Client: This site mixes greasy side chains with positively charged arginines and lysines. How does a binder cover the first while accommodating the second? The target is the carbon storage regulator from Zooshikella, and the binder is a nanobody, numbered sequentially.

Target: MLILGRQVGQSLRVGDFRLILRGRNPKDAEITLVYGHRVRIMTVAYTLAFKLGKSITITPYSHRGNEFINERAMNQVNFHIRAPRDVPVIRDEVEAVRSQQST

Starting nanobody: QVQLQESGGGLVQPGGSLRLSCAASGLDFAVYDVSWYRQAPGKERELVATTLSSGSSTQYADSVKGRFTISRDNAKNTVSLQMNSLKPEDTAVYYCNLKGWPPDDGDDYWGQGTQVTVSS

Predicted starting complex, target first:
């Protein structure tokens, strides 16, 4: 299981899926899911797991607490990702650096 | 284990109304596309209404548009189908379906169905 924090506007890739954090509310987050040509905008409740296909389970958590109130924390969601070991999980900023370096 | 249970079917006169409910245990409805299907005797199962994840978009079969309304209740983990101005051709077994994403590679859960009979 991996835990990845994303700010609004950032994304991650899990296998063939891309998950983009588009916004966050007190009880849920708005995400965009991409799979090939398919795109879906949906709202996901914090602490409740959802599946991508049959083998990937993601649980969103809001970073909340009196000790951590700031603009960055207000815009961050921690995704807990359960996936088979052979499924790559890559943050968008790491993927972008790899593409630039391969020239 | 995920289980779906439909309720609210029955016998009604033409022009009457019924409200169907679909309740689930073991999952959060908000992350699934939830659909009502129906099947009349001797016919293929047909899509009636769909509410996409979190209830952000709805779609209806042309034959029920303006008469049926699909809705979610996230607090109760239920989806309902309000059926107004019922006609004899609406007579069928109505099924609740939950479909994960992408639909051809995700979960696909079905209820056992509830009978709706519209007769004069």
């Amino acid at each position: 299981m991996l835990i990845l924090g994303r700010q609004v506007g950032q994304s991650l890739r899990v296998g063939d899926f891309r998950l983009i954090l588009r916004g966050r509310n007190p009880k849920d987050a708005e995400i965009t899911l991409v799979y090939g040509h398919r795109v879906r905008i949906m709202t996901v409740a914090y602490t409740l797991a959802f599946k991508l296909g049959k083998s990937i389970t993601i649980t969103p958590y809001s970073h909340r607490g009196n000790e951590f109130i700031n603009e960055r924390a207000m815009n961050q969601v921690n995704f807990h990702i359960r996936a088979p070991r052979d499924v790559p999980v890559i943050r968008d900023e790491v993927e972008a650096v790899r593409s630039q370096q391969s020239t | 284990q995920v289980q779906l249970q439909e309720s609210g079917g029955g016998l009604v006169q033409p022009g009457g109304s019924l409200r169907l409910s679909c309740a689930a245990s073991g999952l959060d409805f908000a992350v699934y596309d939830v659909s009502w299907y129906r099947q009349a005797p001797g016919k293929e199962r047909e899509l009636v209404a769909t509410t996409l994840s979190s209830g952000s978009s709805t779609q209806y079969a042309d034959s029920v548009k303006g008469r049926f309304t699909i809705s979610r209740d996230n607090a109760k983990n239920t989806v309902s189908l309000q059926m107004n101005s019922l006609k004899p051709e609406d007579t069928a077994v109505y099924y609740c379906n939950l479909k994960g994403w992408p639909p051809d590679d995700g979960d696909d859960y079905w209820g056992q169905g509830t009978q709706v009979t519209v007769s004069s």

Consultant: Initially, binder W101 and P102 in CDR3 lie against target F17 and Y35, while binder D33, D104 and D107 pair with target R40, R38 and K51, respectively. All structures and binding effects here are computed and await experimental testing. Each candidate is compared with the parent, the best design so far.

Client: Is binding enhanced by A30G+D105S?

Consultant: Yes, it is predicted to be enhanced, and this becomes the parent. In CDR1, G30 grazes target A49 where alanine grazed T43. In CDR3, S105 loses the aspartate's backbone hydrogen bond with target K54. The nanobody shifts, bringing its V31 against target A49 and K51 and its S54 against target V44. That repositioning may help, but neither substitution can be credited alone.

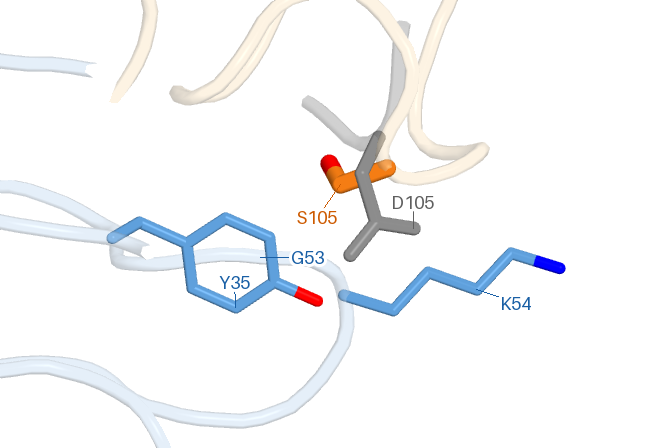
D105S near target Y35, G53 and K54, with the old side chain gray, the new one orange and target residues blue. These views use one predicted model apiece and draw its polar contacts as dashes; only those that persist from model to model count as bonds in the text.

Client: Predict the outcome of G106I+D107Q on complex formation.

Consultant: It is predicted to be strongly disfavoured, with no reliable placement of the nanobody. Glutamine removes the charge behind the salt bridge to target K51, and isoleucine may restrict a CDR3 glycine beside target K54. Either could be responsible.

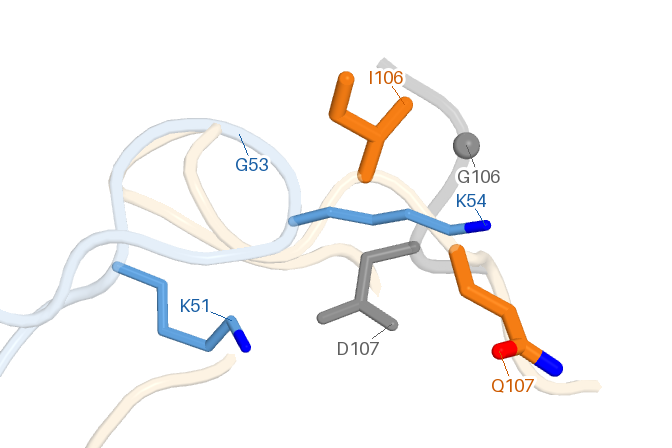
G106I+D107Q overlaid on the parent's pose, near target K51, G53 and K54.

Client: Consider S56N+G106L. Does it raise, lower or preserve binding?

Consultant: It lowers predicted binding sharply, leaving the arrangement uncertain. Binder S56 in CDR2 hydrogen-bonds to the backbone of target T43, which asparagine may not reproduce. Binder G106 again gains bulk, so it is suspect, though never changed alone.

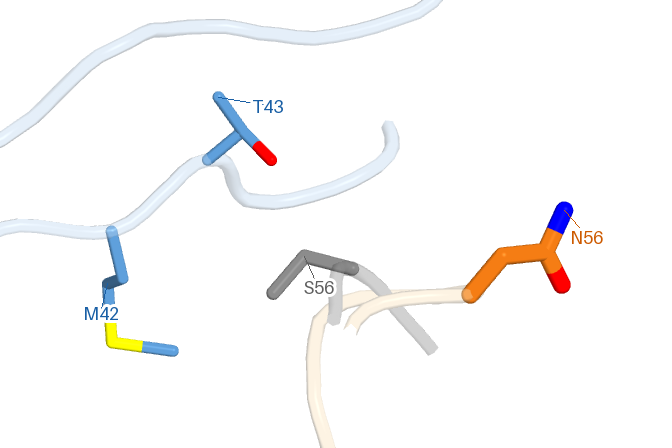
S56N overlaid on the parent's pose, near target M42 and T43.

Client: Does S54Y+P103I enhance binding?

Consultant: No, predicted binding is greatly diminished, and no dependable complex emerges. Tyrosine may be too large where the CDR2 serine meets target V44. Binder P103 only brushes target R38, but its ring could be shaping CDR3.

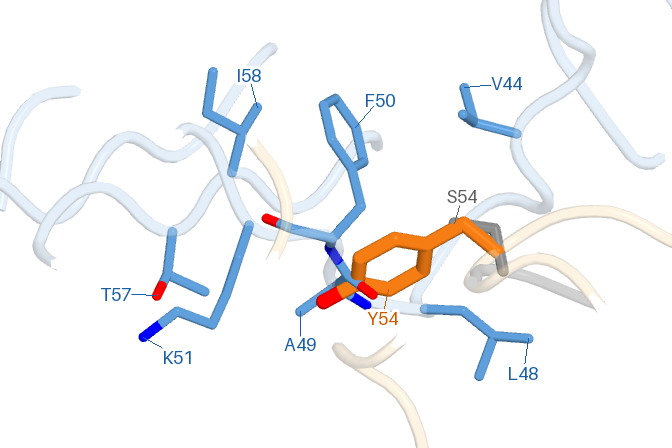
S54Y overlaid on the parent's pose, near target V44, L48, A49 and F50.

Client: What do you predict for V31R+D104S?

Consultant: Complex formation is expected to be heavily disfavoured, without a trustworthy pose. Arginine puts positive charge where valine meets target A49 and K51, while serine gives up the salt bridge to target R38. Both plausibly suit this basic surface poorly.

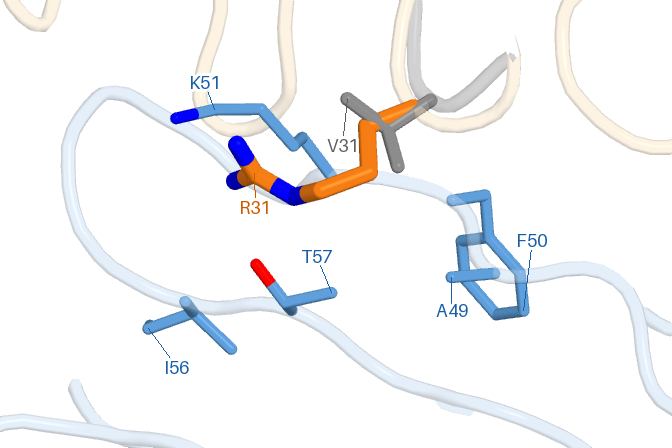
V31R overlaid on the parent's pose, near target A49, F50 and K51.

Client: Take D33Q. Does binding rise, fall or hold?

Consultant: It falls steeply in the prediction, and the binding position becomes unclear. The parent's CDR1 aspartate forms a salt bridge with target R40. Glutamine is longer and neutral, suggesting that charge, short reach or both matter here.

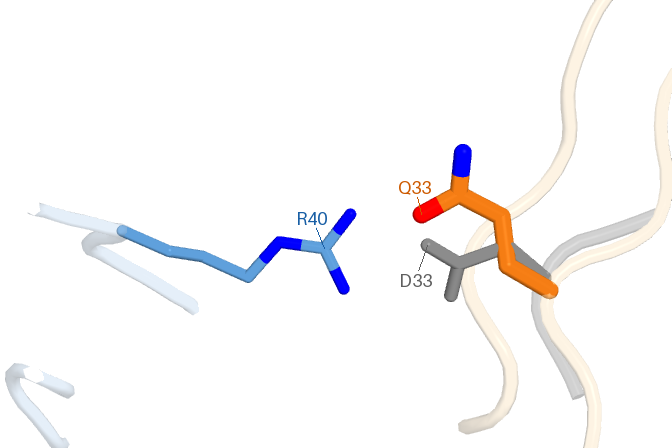
D33Q overlaid on the parent's pose, near target R40.

Client: Is binding enhanced by P102L?

Consultant: No, it is predicted to be much diminished, with no convincing docked structure. Binder P102 nestles against target F17, Y35 and R38. Leucine is also hydrophobic, so proline's compact shape or backbone restraint probably matters.

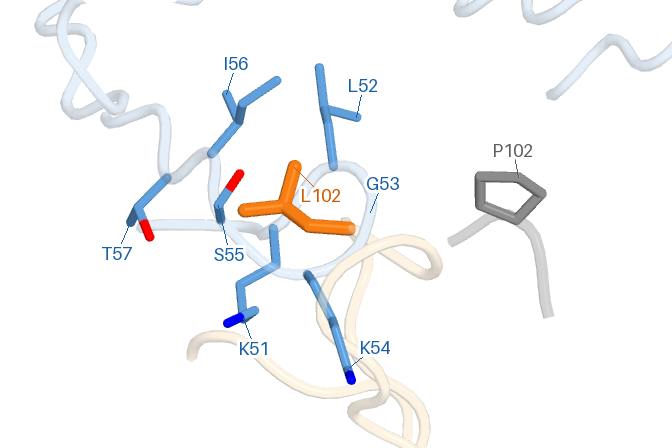
P102L overlaid on the parent's pose, with target K51 through T57 drawn.

Client: Predict how L52D affects complex formation.

Consultant: It is predicted to be disfavoured, with the pose in doubt. Binder L52 in CDR2 only skims target R40. An acid might seem a good partner for that arginine, and the contacts do not explain the loss.

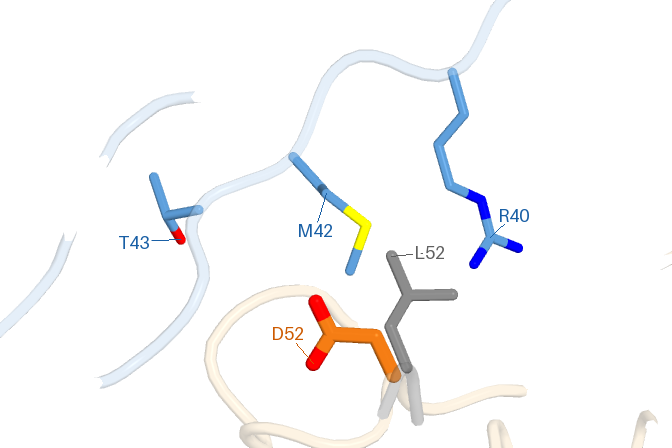
L52D overlaid on the parent's pose, near target R40, M42 and T43.

Client: Consider V31L+S54G. Does it raise, lower or preserve binding?

Consultant: It raises predicted binding greatly, so both substitutions are carried forward. Leucine keeps valine's contacts with target A49 and K51 and adds F50. Binder G54 exchanges contact with target V44 for a backbone hydrogen bond with A45, and binder S105 now hydrogen-bonds to target Y35. Fuller hydrophobic coverage and a closer backbone approach may both contribute.

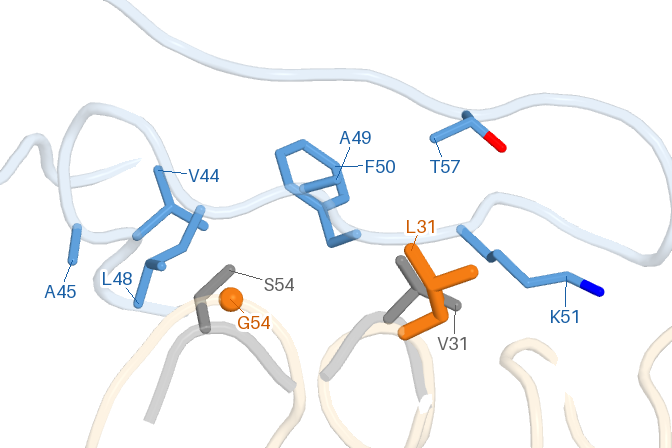
V31L+S54G near target V44, A45, A49, F50 and K51.

Client: Does W101F enhance binding?

Consultant: No, modelled binding is greatly diminished. Phenylalanine retains contact with target F17, L33, Y35, R38 and R40, plus the backbone bond to G53, but no longer reaches V34 or V39. Binder S105 also loses its bond to target Y35. Tryptophan's larger ring system probably fills this patch better.

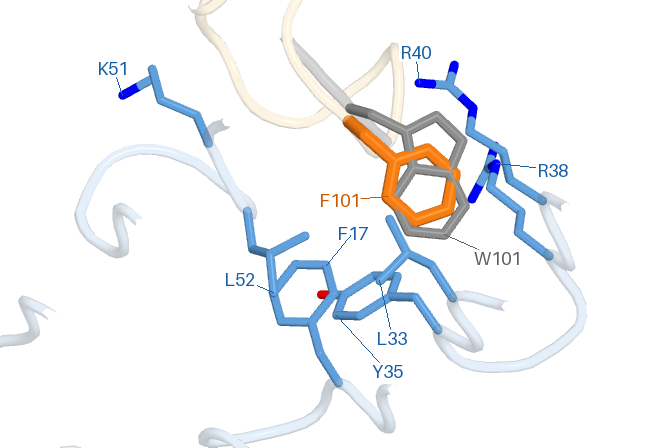
W101F near target F17, L33, Y35, R38 and R40.

Client: What is the outcome of L31Q+S57R?

Consultant: Complex formation is predicted to be strongly disfavoured. Glutamine still meets target A49 and F50 but loses K51. In CDR2, serine grazed target T43, whereas arginine finds no lasting partner. The hydrogen bonds from binder G54 and S105 disappear too. Polarity at binder position 31 may be costly, but it is not isolated here.

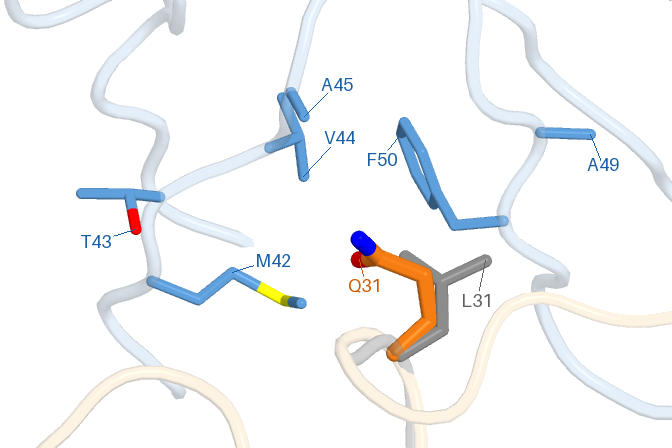
L31Q near target A49 and F50, with the parent laid onto the new pose.

Client: Take G54N. Is binding raised, lowered or preserved?

Consultant: It is lowered in the prediction. Asparagine replaces glycine's backbone bond to target A45 with hydrogen bonds to the backbones of A45 and L48, and touches V44, L48 and A49. These richer contacts do not explain the decline. Perhaps the loop prefers glycine's conformational freedom.

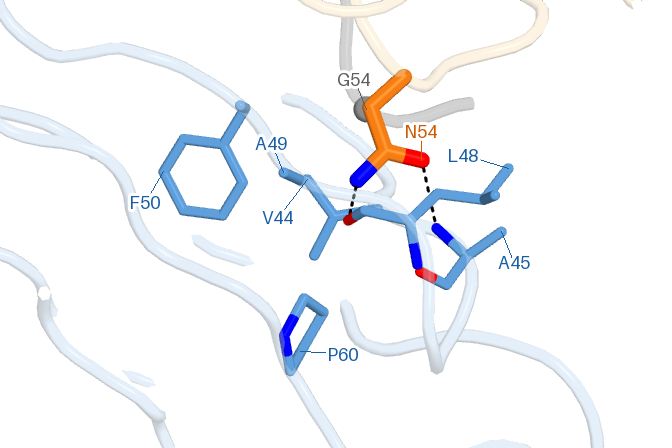
G54N near target V44, A45, L48 and A49.

Client: Is binding enhanced by S53I+D107Q?

Consultant: No, it is expected to be much diminished. In CDR2, isoleucine presses against target M42 and F50, which serine only skirted. However, Q107 loses the salt bridge to target K51, and binder W101 and S105 lose contacts. The missing charge is a plausible cause, though D107Q never appears alone.

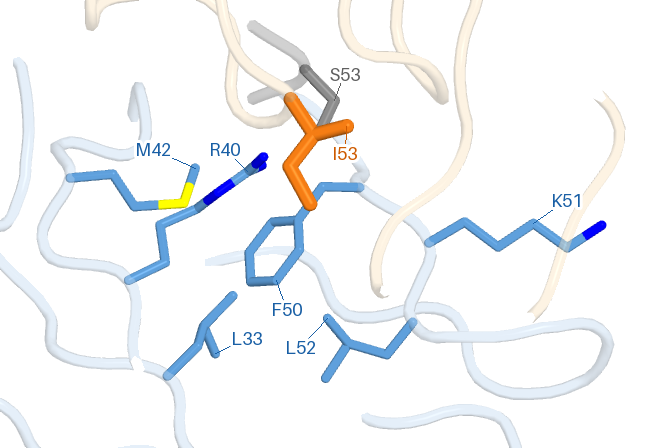
S53I near target R40, M42 and F50.

Client: Predict the effect of L31F on complex formation.

Consultant: It is predicted to be favoured, making this the parent. Leucine lay against target A49, F50 and K51. In a shifted pose, phenylalanine sits among target L33, M42, F50 and L52, with a backbone hydrogen bond to R40. Binder G26 and D28 gain bonds to the target backbone at A49 and A45. Covering that hydrophobic cluster apparently outweighs losing binder G54's backbone bond and some W101 contacts.

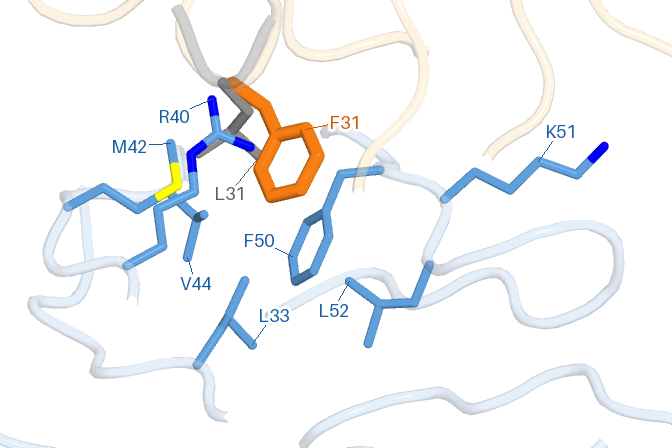
L31F among target L33, M42, F50 and L52, with the previous parent laid onto the new pose.

Client: Consider L27H+Y32W. What happens to binding?

Consultant: It drops markedly in the prediction. In CDR1, leucine brushed target L48 and A49, while histidine makes no consistent contact. Tyrosine rested against target F50 and hydrogen-bonded to the K51 backbone, whereas tryptophan merely leans on K51. Binder F31 also loses target L33, suggesting the pair disturbs the loop's fit.

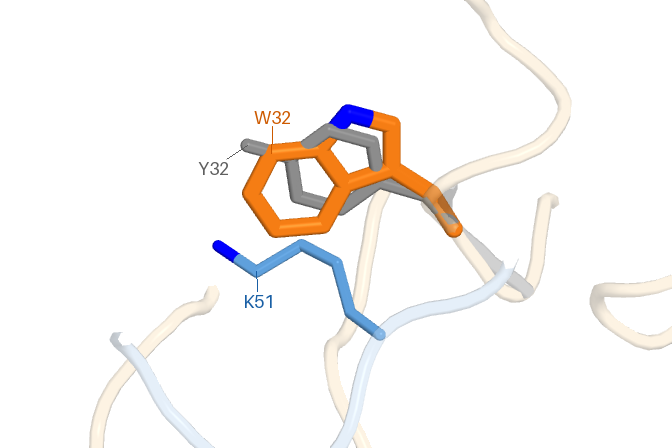
Y32W beside target K51, with the parent laid onto the new pose.

Client: Does F31L+D33N enhance binding?

Consultant: No, predicted binding is greatly diminished, and the pose is unreliable. Leucine removes the ring from the target's hydrophobic cluster, but it served well in an earlier parent differing from this candidate only by retaining D33. That implicates D33N. Although the aspartate now only grazes target R40, its charge may still matter, since both neutral amides fare badly.

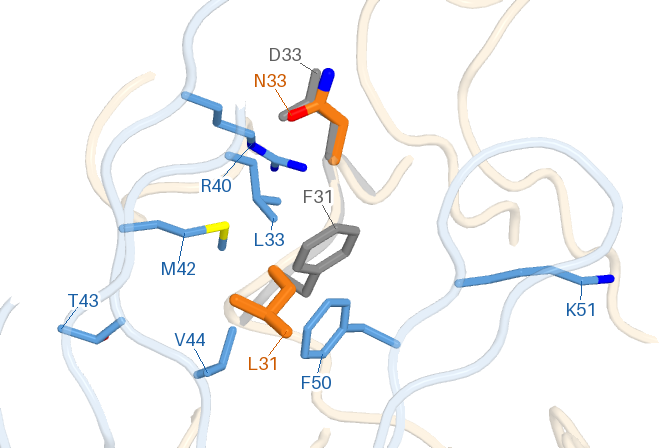
F31L+D33N overlaid on the parent's pose, near target L33, R40, M42 and F50.

Client: Which design is best overall?

Consultant: It carries A30G+V31F+S54G+D105S relative to the start, with far better predicted binding and a confidently modelled interface.

Its sequence: QVQLQESGGGLVQPGGSLRLSCAASGLDFGFYDVSWYRQAPGKERELVATTLSGGSSTQYADSVKGRFTISRDNAKNTVSLQMNSLKPEDTAVYYCNLKGWPPDSGDDYWGQGTQVTVSS

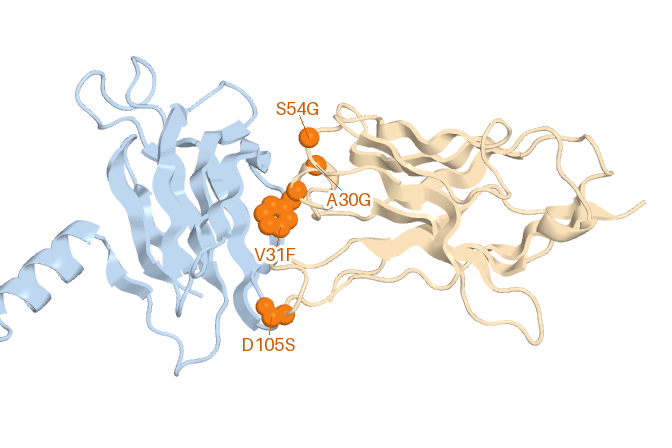
The final complex, with the target pale blue, the binder pale orange and side chains differing from the start as orange spheres.

Client: So what does this target want from a binder?

Consultant: The predictions favor aromatic anchors with acidic support. Binder F31 covers target L33, M42, F50 and L52, with binder Y32 alongside, while binder W101 and P102 cover target F17 and Y35. Binder G26 and D28 hydrogen-bond to the target backbone around A45 and A49.

They also favor keeping binder D33 near target R40, and glycine over asparagine at binder position 54. Binder D104 pairs with target R38, and binder D107 with target K51 and K54, though the evidence for keeping those acids comes from paired substitutions.

The models argue against shrinking binder W101, replacing P102 with leucine, neutralizing D33 or making the binder's L52 acidic. More tentatively, they discourage bulk at binder position 106 and polar side chains at 31.